Researcher: The target is a FeoA-like domain protein from Bdellovibrionales: MESVENPDQTLADMPIGAVSQIQKLSGDMELNRRLREIGFYEGAIIKVQGRMPFHGPMVIELDSCSLALRLGEAQQLIVRRCP

The starting nanobody, numbered sequentially along its chain, is: EVQLVESGGGTVQPGGSLRLSCEVSGTNFSDSDVGWDRQAPGKQRELVATISSDGRTDYADSVKGRFAISRDKDKNTVYLEMNNLKPEDTAVYYCDVIYYDSRLGLLFVSWGQGTQVTVSS

Here is the predicted structure of the unmutated complex.
């Protein structure tokens, strides 16, 4: 069984411009519920648009929505970078 | 619906000045962080300046000392004063707002349509 895929990483580790697929919402149950309500669930494709200053939130694009996730929140999303 | 409308762009000579304005509606402006980004042809969008809801400002190194961000909470407007403009400042400038959606309990970002700033002799 040989499959060449990018490794799973936290969203917080993704560089600006990275396109990734959500593999797991591993964090707080309340945050996970809210994220799923706007389409952030396993299999969804997201893009890192940028990062705000002062160690501020990461800006993540899904479809036409841009969500601001704090670093601690982004660390709880497991993603796989798309080729 | 959150809307942002930029104005004040134009063409100036090197060393010139411009003042950009952005009116923000559809959210609580006083509780929001606002800022300016820019994108030059063939380059990635970059953060230029931000002003947080508590008044803290930050600037890209390339514009420190030349640009000043401010806001008027009564007019729901954020400004960017650009002085000593250089050809490298040529770009489309977008204002942005980070706002809280209390129904969803999440922070979102919106951008305006952009205004062109051109610095040429």

Where do they meet?

Modeller: The target offers a helical face with Arg34, Leu35 and Ile38, strands carrying Val59 and Cys65 through Ala68, and a patch formed by Met52, Pro53 and Phe54. The nanobody's CDR3 lies across the helix and strands, with backbone hydrogen bonds to target Ser66 and Ala68, while CDR2 meets the patch. All structures and binding changes here come from prediction, with nothing measured in a lab.

Researcher: What does F108Y in CDR3 do?

Modeller: It ranks far worse. Phe108 rests against target Ile38, Cys65 and Leu67, but the mutant cannot be placed reliably. That greasy spot probably has no room or partner for a hydroxyl.

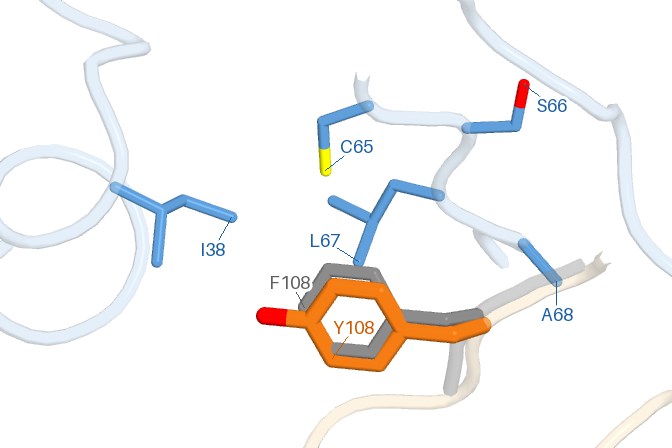
F108Y beside target Ile38, Cys65 and Leu67, with the old side chain gray, the new one orange and target residues blue. In every panel, a dashed line is a polar contact in that particular model; a bond that most other predictions lack is treated as absent in the text.

Researcher: And L104R+L107S, also in CDR3?

Modeller: This ranks better and becomes the parent sequence, the base for further swaps. Arg104 still touches target Ile38, and Ser107 gives up packing against Ala68 but keeps the backbone hydrogen bond. The nanobody's Leu106 now reaches target Leu35, which may explain the gain, though neither swap can be credited alone.

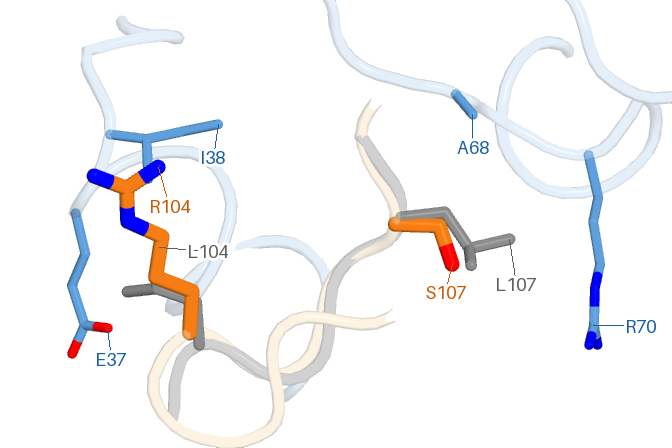
L104R+L107S near target Glu37, Ile38, Ala68 and Arg70.

Researcher: What about R104F+V109T?

Modeller: It ranks worse, so the parent stays. Phe104 keeps target Ile38, and Thr109 keeps Val59 and the backbone bond to Ser66. The nanobody's Thr50 loses target Pro53, but the contacts offer no clear explanation.

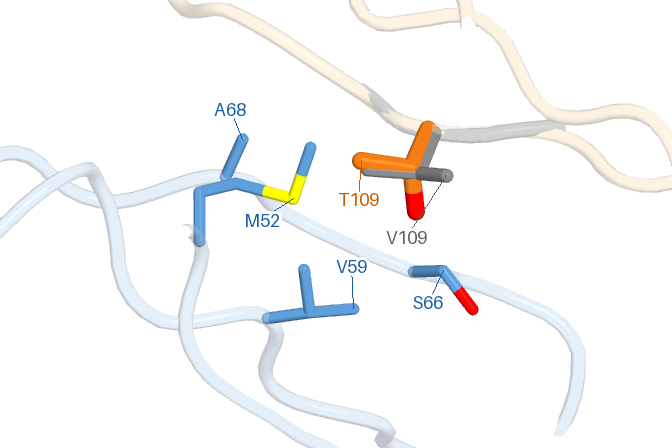
V109T near target Val59 and Ser66.

Researcher: D58T+S107V, spanning CDR2 and CDR3?

Modeller: The ranking is about level, and neither swap is kept. Val107 restores side-chain contact with target Ala68, while Thr58 holds Phe54 but loses Pro53, as does Thr50. These changes may cancel or simply matter little.

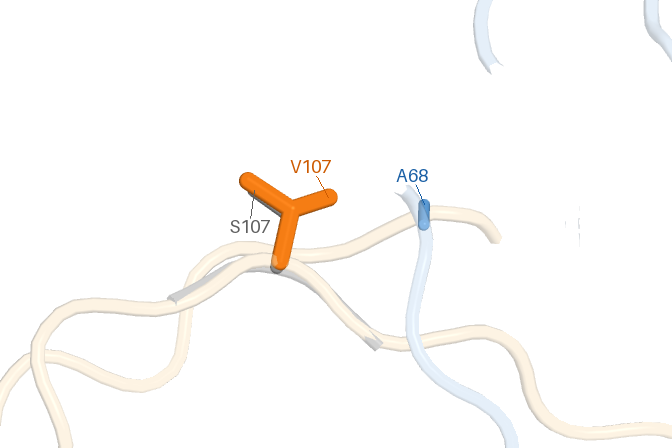
S107V beside target Ala68.

Researcher: How does I98S+S107I fare?

Modeller: Worse than the parent. Ile107 adds contact with target Ala68, but in CDR3 Ser98 only grazes the target's Met52, which Ile98 covered. Losing that hydrophobic cover is the likelier cost, although it is not isolated.

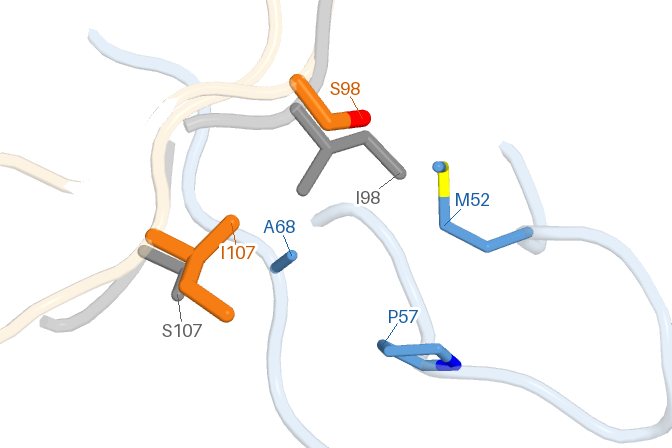
I98S+S107I with target Met52, Pro57 and Ala68.

Researcher: And G105D+F108H?

Modeller: That mutant ranks far worse, with no dependable binding arrangement. Gly105 lay lightly against target Arg34. Aspartate could restrict the loop there, and histidine is polar for Phe108's greasy surroundings, so either may be responsible.

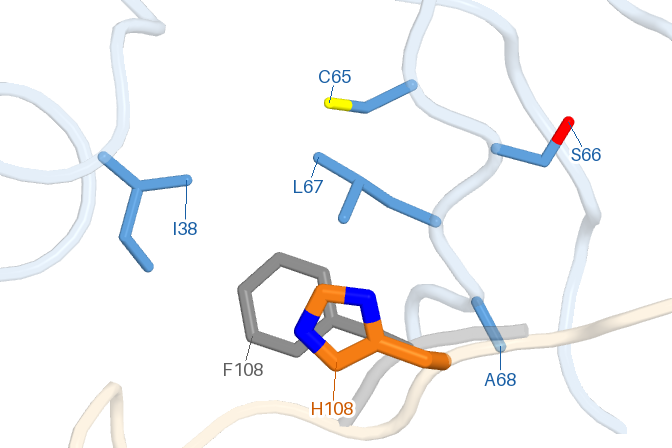
F108H among target Ile38, Cys65 and Leu67.

Researcher: What happens with L106Y?

Modeller: It ranks far worse. Leu106 nestles among target Arg34, Leu35, Ile38 and Leu67. Tyrosine loses the first two, reaching Leu69 and hydrogen bonding to Glu73 instead, while the nanobody's Phe108 loses Ile38. The new bond apparently cannot make up for a poorer fit against the helix.

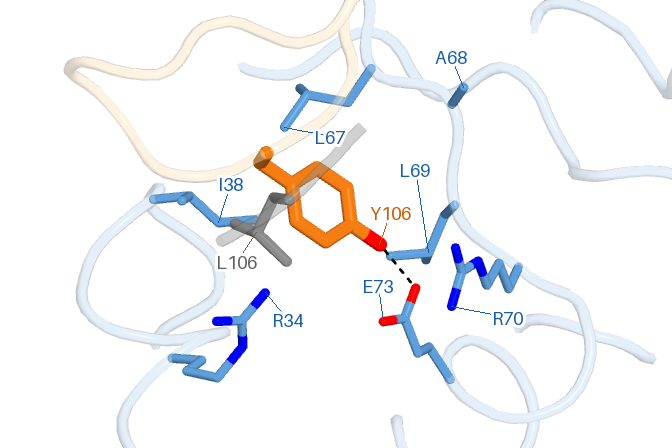
L106Y with target Arg34, Ile38, Leu67, Leu69 and Glu73.

Researcher: G105R+S107G?

Modeller: Far worse than the parent, and its position on the target is uncertain. Arg105 would bring bulk and like charge near target Arg34, while Gly107 could loosen the backbone that bonds to Ala68. Both are only plausible causes.

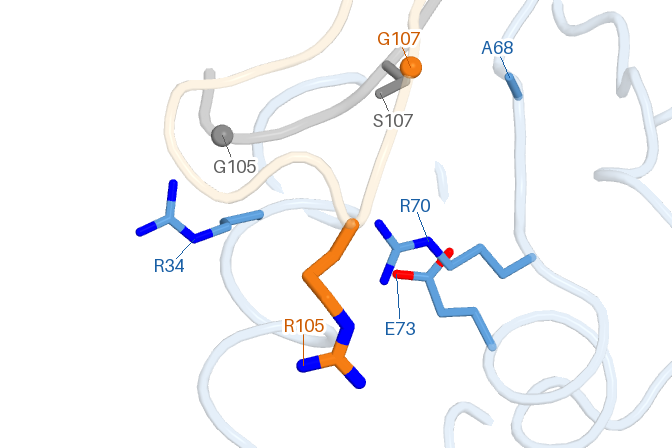
G105R+S107G laid onto the parent's pose, near target Arg34 and Ala68.

Researcher: What about T50I in CDR2?

Modeller: It ranks about the same and is not kept. Isoleucine retains threonine's contact with target Pro53 and adds Met52, so extra hydrophobic contact here does not seem sufficient.

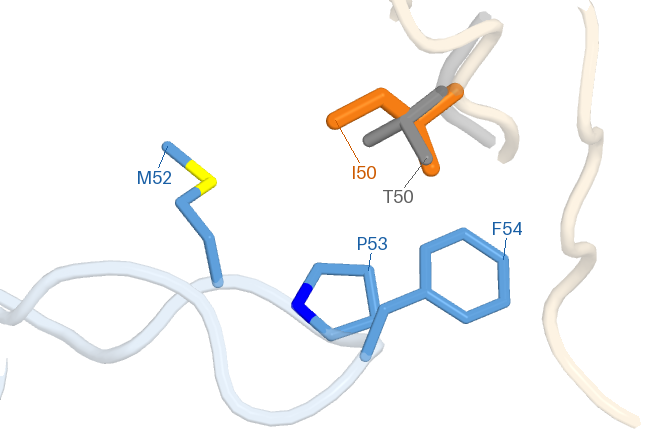
T50I beside target Met52, Pro53 and Phe54.

Researcher: And F108L?

Modeller: The mutant ranks far worse. Leucine keeps target Leu67 but loses Ile38 and Cys65, and new contacts elsewhere with Met52 and Ala68 do not compensate. The site seems to need phenylalanine's shape as well as its hydrophobicity.

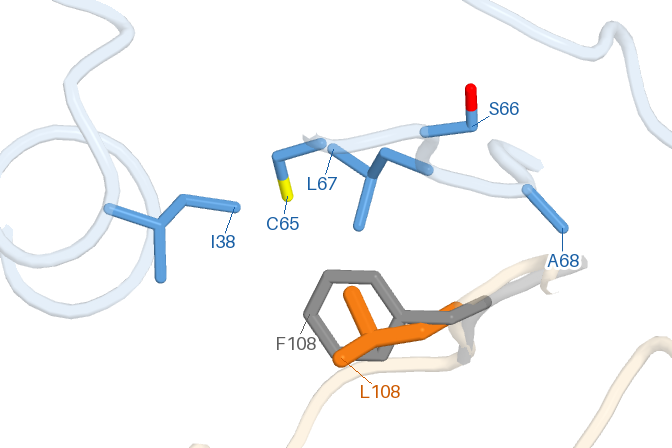
F108L near target Ile38, Cys65 and Leu67.

Researcher: How about T50R+S52T in CDR2?

Modeller: It ranks better, giving a new parent sequence. Arg50 lies against target Met52, whereas Thr50 touched Pro53. Neither serine nor threonine at nanobody position 52 makes a lasting contact. Arginine's long carbon chain may suit the methionine, but Ile50 reached it without benefit, so the cause remains unclear.

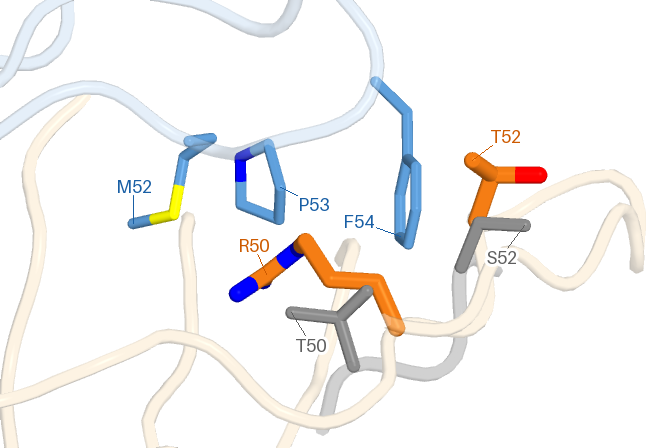
T50R+S52T by target Met52, Pro53 and Phe54.

Researcher: D58T+L106V?

Modeller: This one ranks far worse. Thr58 still touches target Phe54, but the shorter Val106 loses Arg34 and Leu35. Since D58T appeared earlier in a neutral mutant, suspicion falls on the valine.

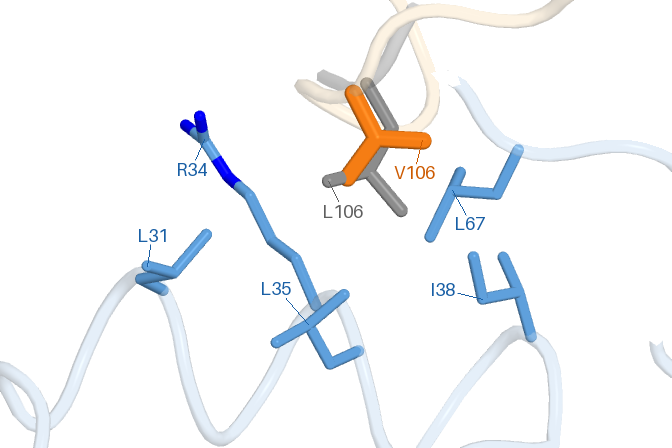
L106V facing target Arg34, Leu35, Ile38 and Leu67.

Researcher: What does L106I+F108Y give?

Modeller: A far worse ranking. Ile106 trades target Arg34 and Leu35 for Leu69, and Tyr108 retains only Leu67. F108Y is already costly alone, so the isoleucine's share is unknown.

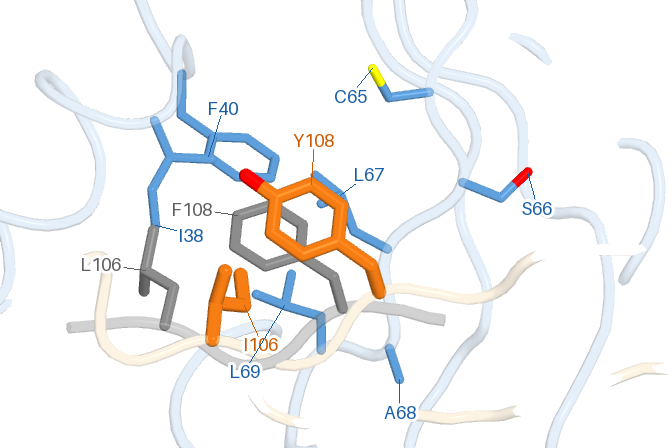
L106I+F108Y among target Ile38, Cys65, Leu67 and Leu69.

Researcher: And L106E+F108M?

Modeller: It ranks far worse, and no trustworthy complex emerges. Glutamate puts a charge where leucine met mostly hydrophobic side chains, and methionine lacks the flat ring that spanned target Ile38, Cys65 and Leu67. Either could undo the fit.

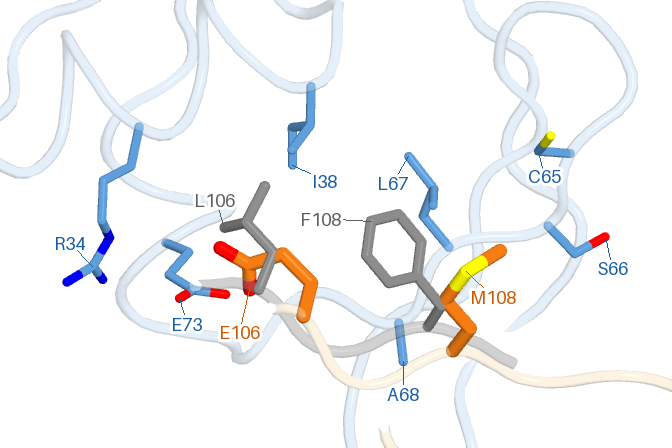
L106E+F108M near target Arg34, Ile38, Cys65 and Leu67.

Researcher: Y59N+S107H?

Modeller: The ranking hardly moves, so the parent stays. Nanobody position 59, in CDR2, has no persistent contact either way. His107 keeps the bond to target Ala68, which uses the backbone and so can accommodate different side chains.

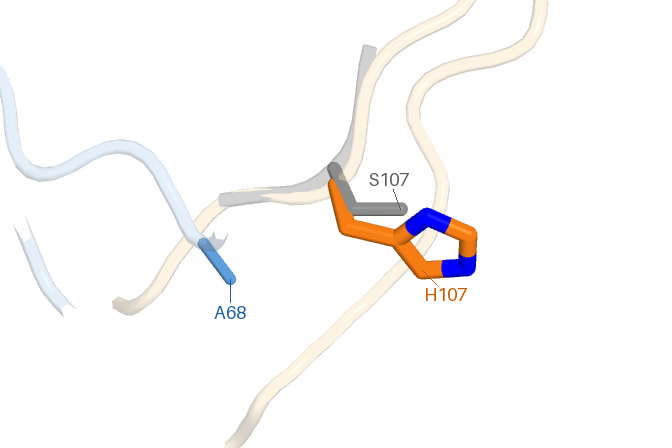
S107H beside target Ala68.

Researcher: What about D58W?

Modeller: It ranks far better and becomes the parent sequence. Asp58 touched only target Phe54 in the preceding parent, while tryptophan covers both Pro53 and Phe54. Proline and phenylalanine pack well against aromatic rings, so a broad ring probably suits this loop better than small, polar aspartate or threonine.

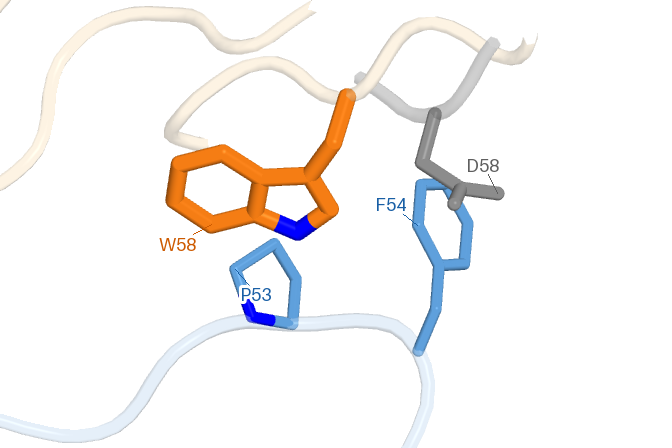
D58W against target Pro53 and Phe54.

Researcher: And T57I+R104L?

Modeller: It ranks level with the parent and is set aside. Nanobody position 57, in CDR2, only brushes target Phe54 either way. Leu104 settles against Ile38, where arginine skimmed Arg34 and Ile38. Both positions look peripheral.

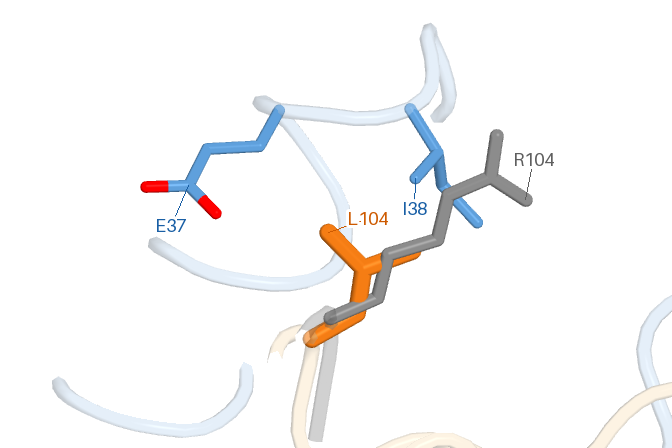
R104L near target Glu37 and Ile38.

Researcher: How does R56K+S107G fare?

Modeller: It ranks worse and is not kept. Lys56 in CDR2 still meets target Phe54, Gly107 still bonds to Ala68, and the nanobody's Val109 gains Ala68. The contacts do not explain the drop. Glycine's flexibility or the loss of arginine's flat end against Phe54 might contribute.

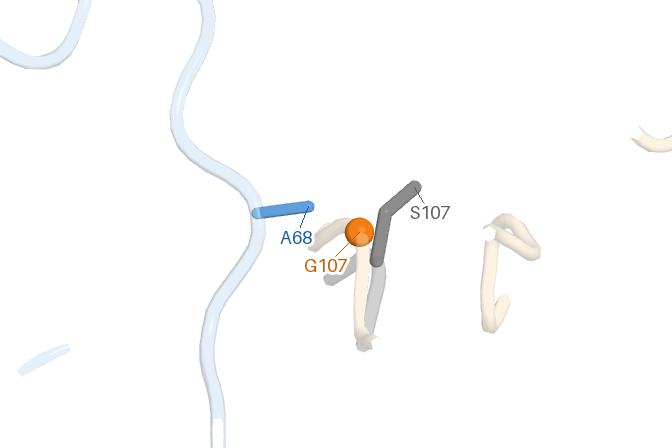
S107G beside target Ala68.

Researcher: Which design comes out best overall?

Modeller: The one carrying T50R+S52T+D58W+L104R+L107S, which ranks far better than the start and has a confidently predicted interface: EVQLVESGGGTVQPGGSLRLSCEVSGTNFSDSDVGWDRQAPGKQRELVARITSDGRTWYADSVKGRFAISRDKDKNTVYLEMNNLKPEDTAVYYCDVIYYDSRRGLSFVSWGQGTQVTVSS

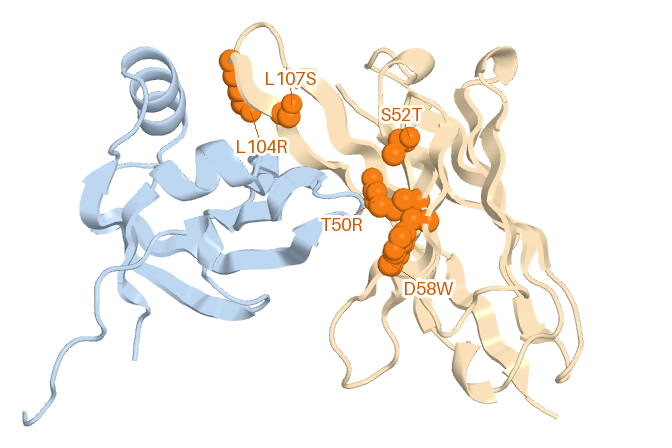
The final complex, with the target pale blue, the nanobody pale orange and side chains that differ from the start as orange spheres.

Researcher: So what does this target want from a binder?

Modeller: The predictions favor two hydrophobic anchors in CDR3: Leu106 against target Arg34, Leu35, Ile38 and Leu67, and Phe108 against Ile38, Cys65 and Leu67. Every mutant altering either ranks far worse, even with conservative swaps. Nanobody residues 107 and 109 supply backbone hydrogen bonds to target Ala68 and Ser66, with Val109 also covering Val59.

At the target's Met52, Pro53 and Phe54, the predictions favor a large aromatic at nanobody position 58, where tryptophan gives the clearest single gain. Arg50, Thr52, Arg56 and hydrophobic Ile98 surround the same patch. Nanobody positions 57, 59, 104 and 107 appear more forgiving. On evidence from paired swaps only, it is safer to avoid charged replacements for Gly105, glycine at 107 and a small polar residue at 98.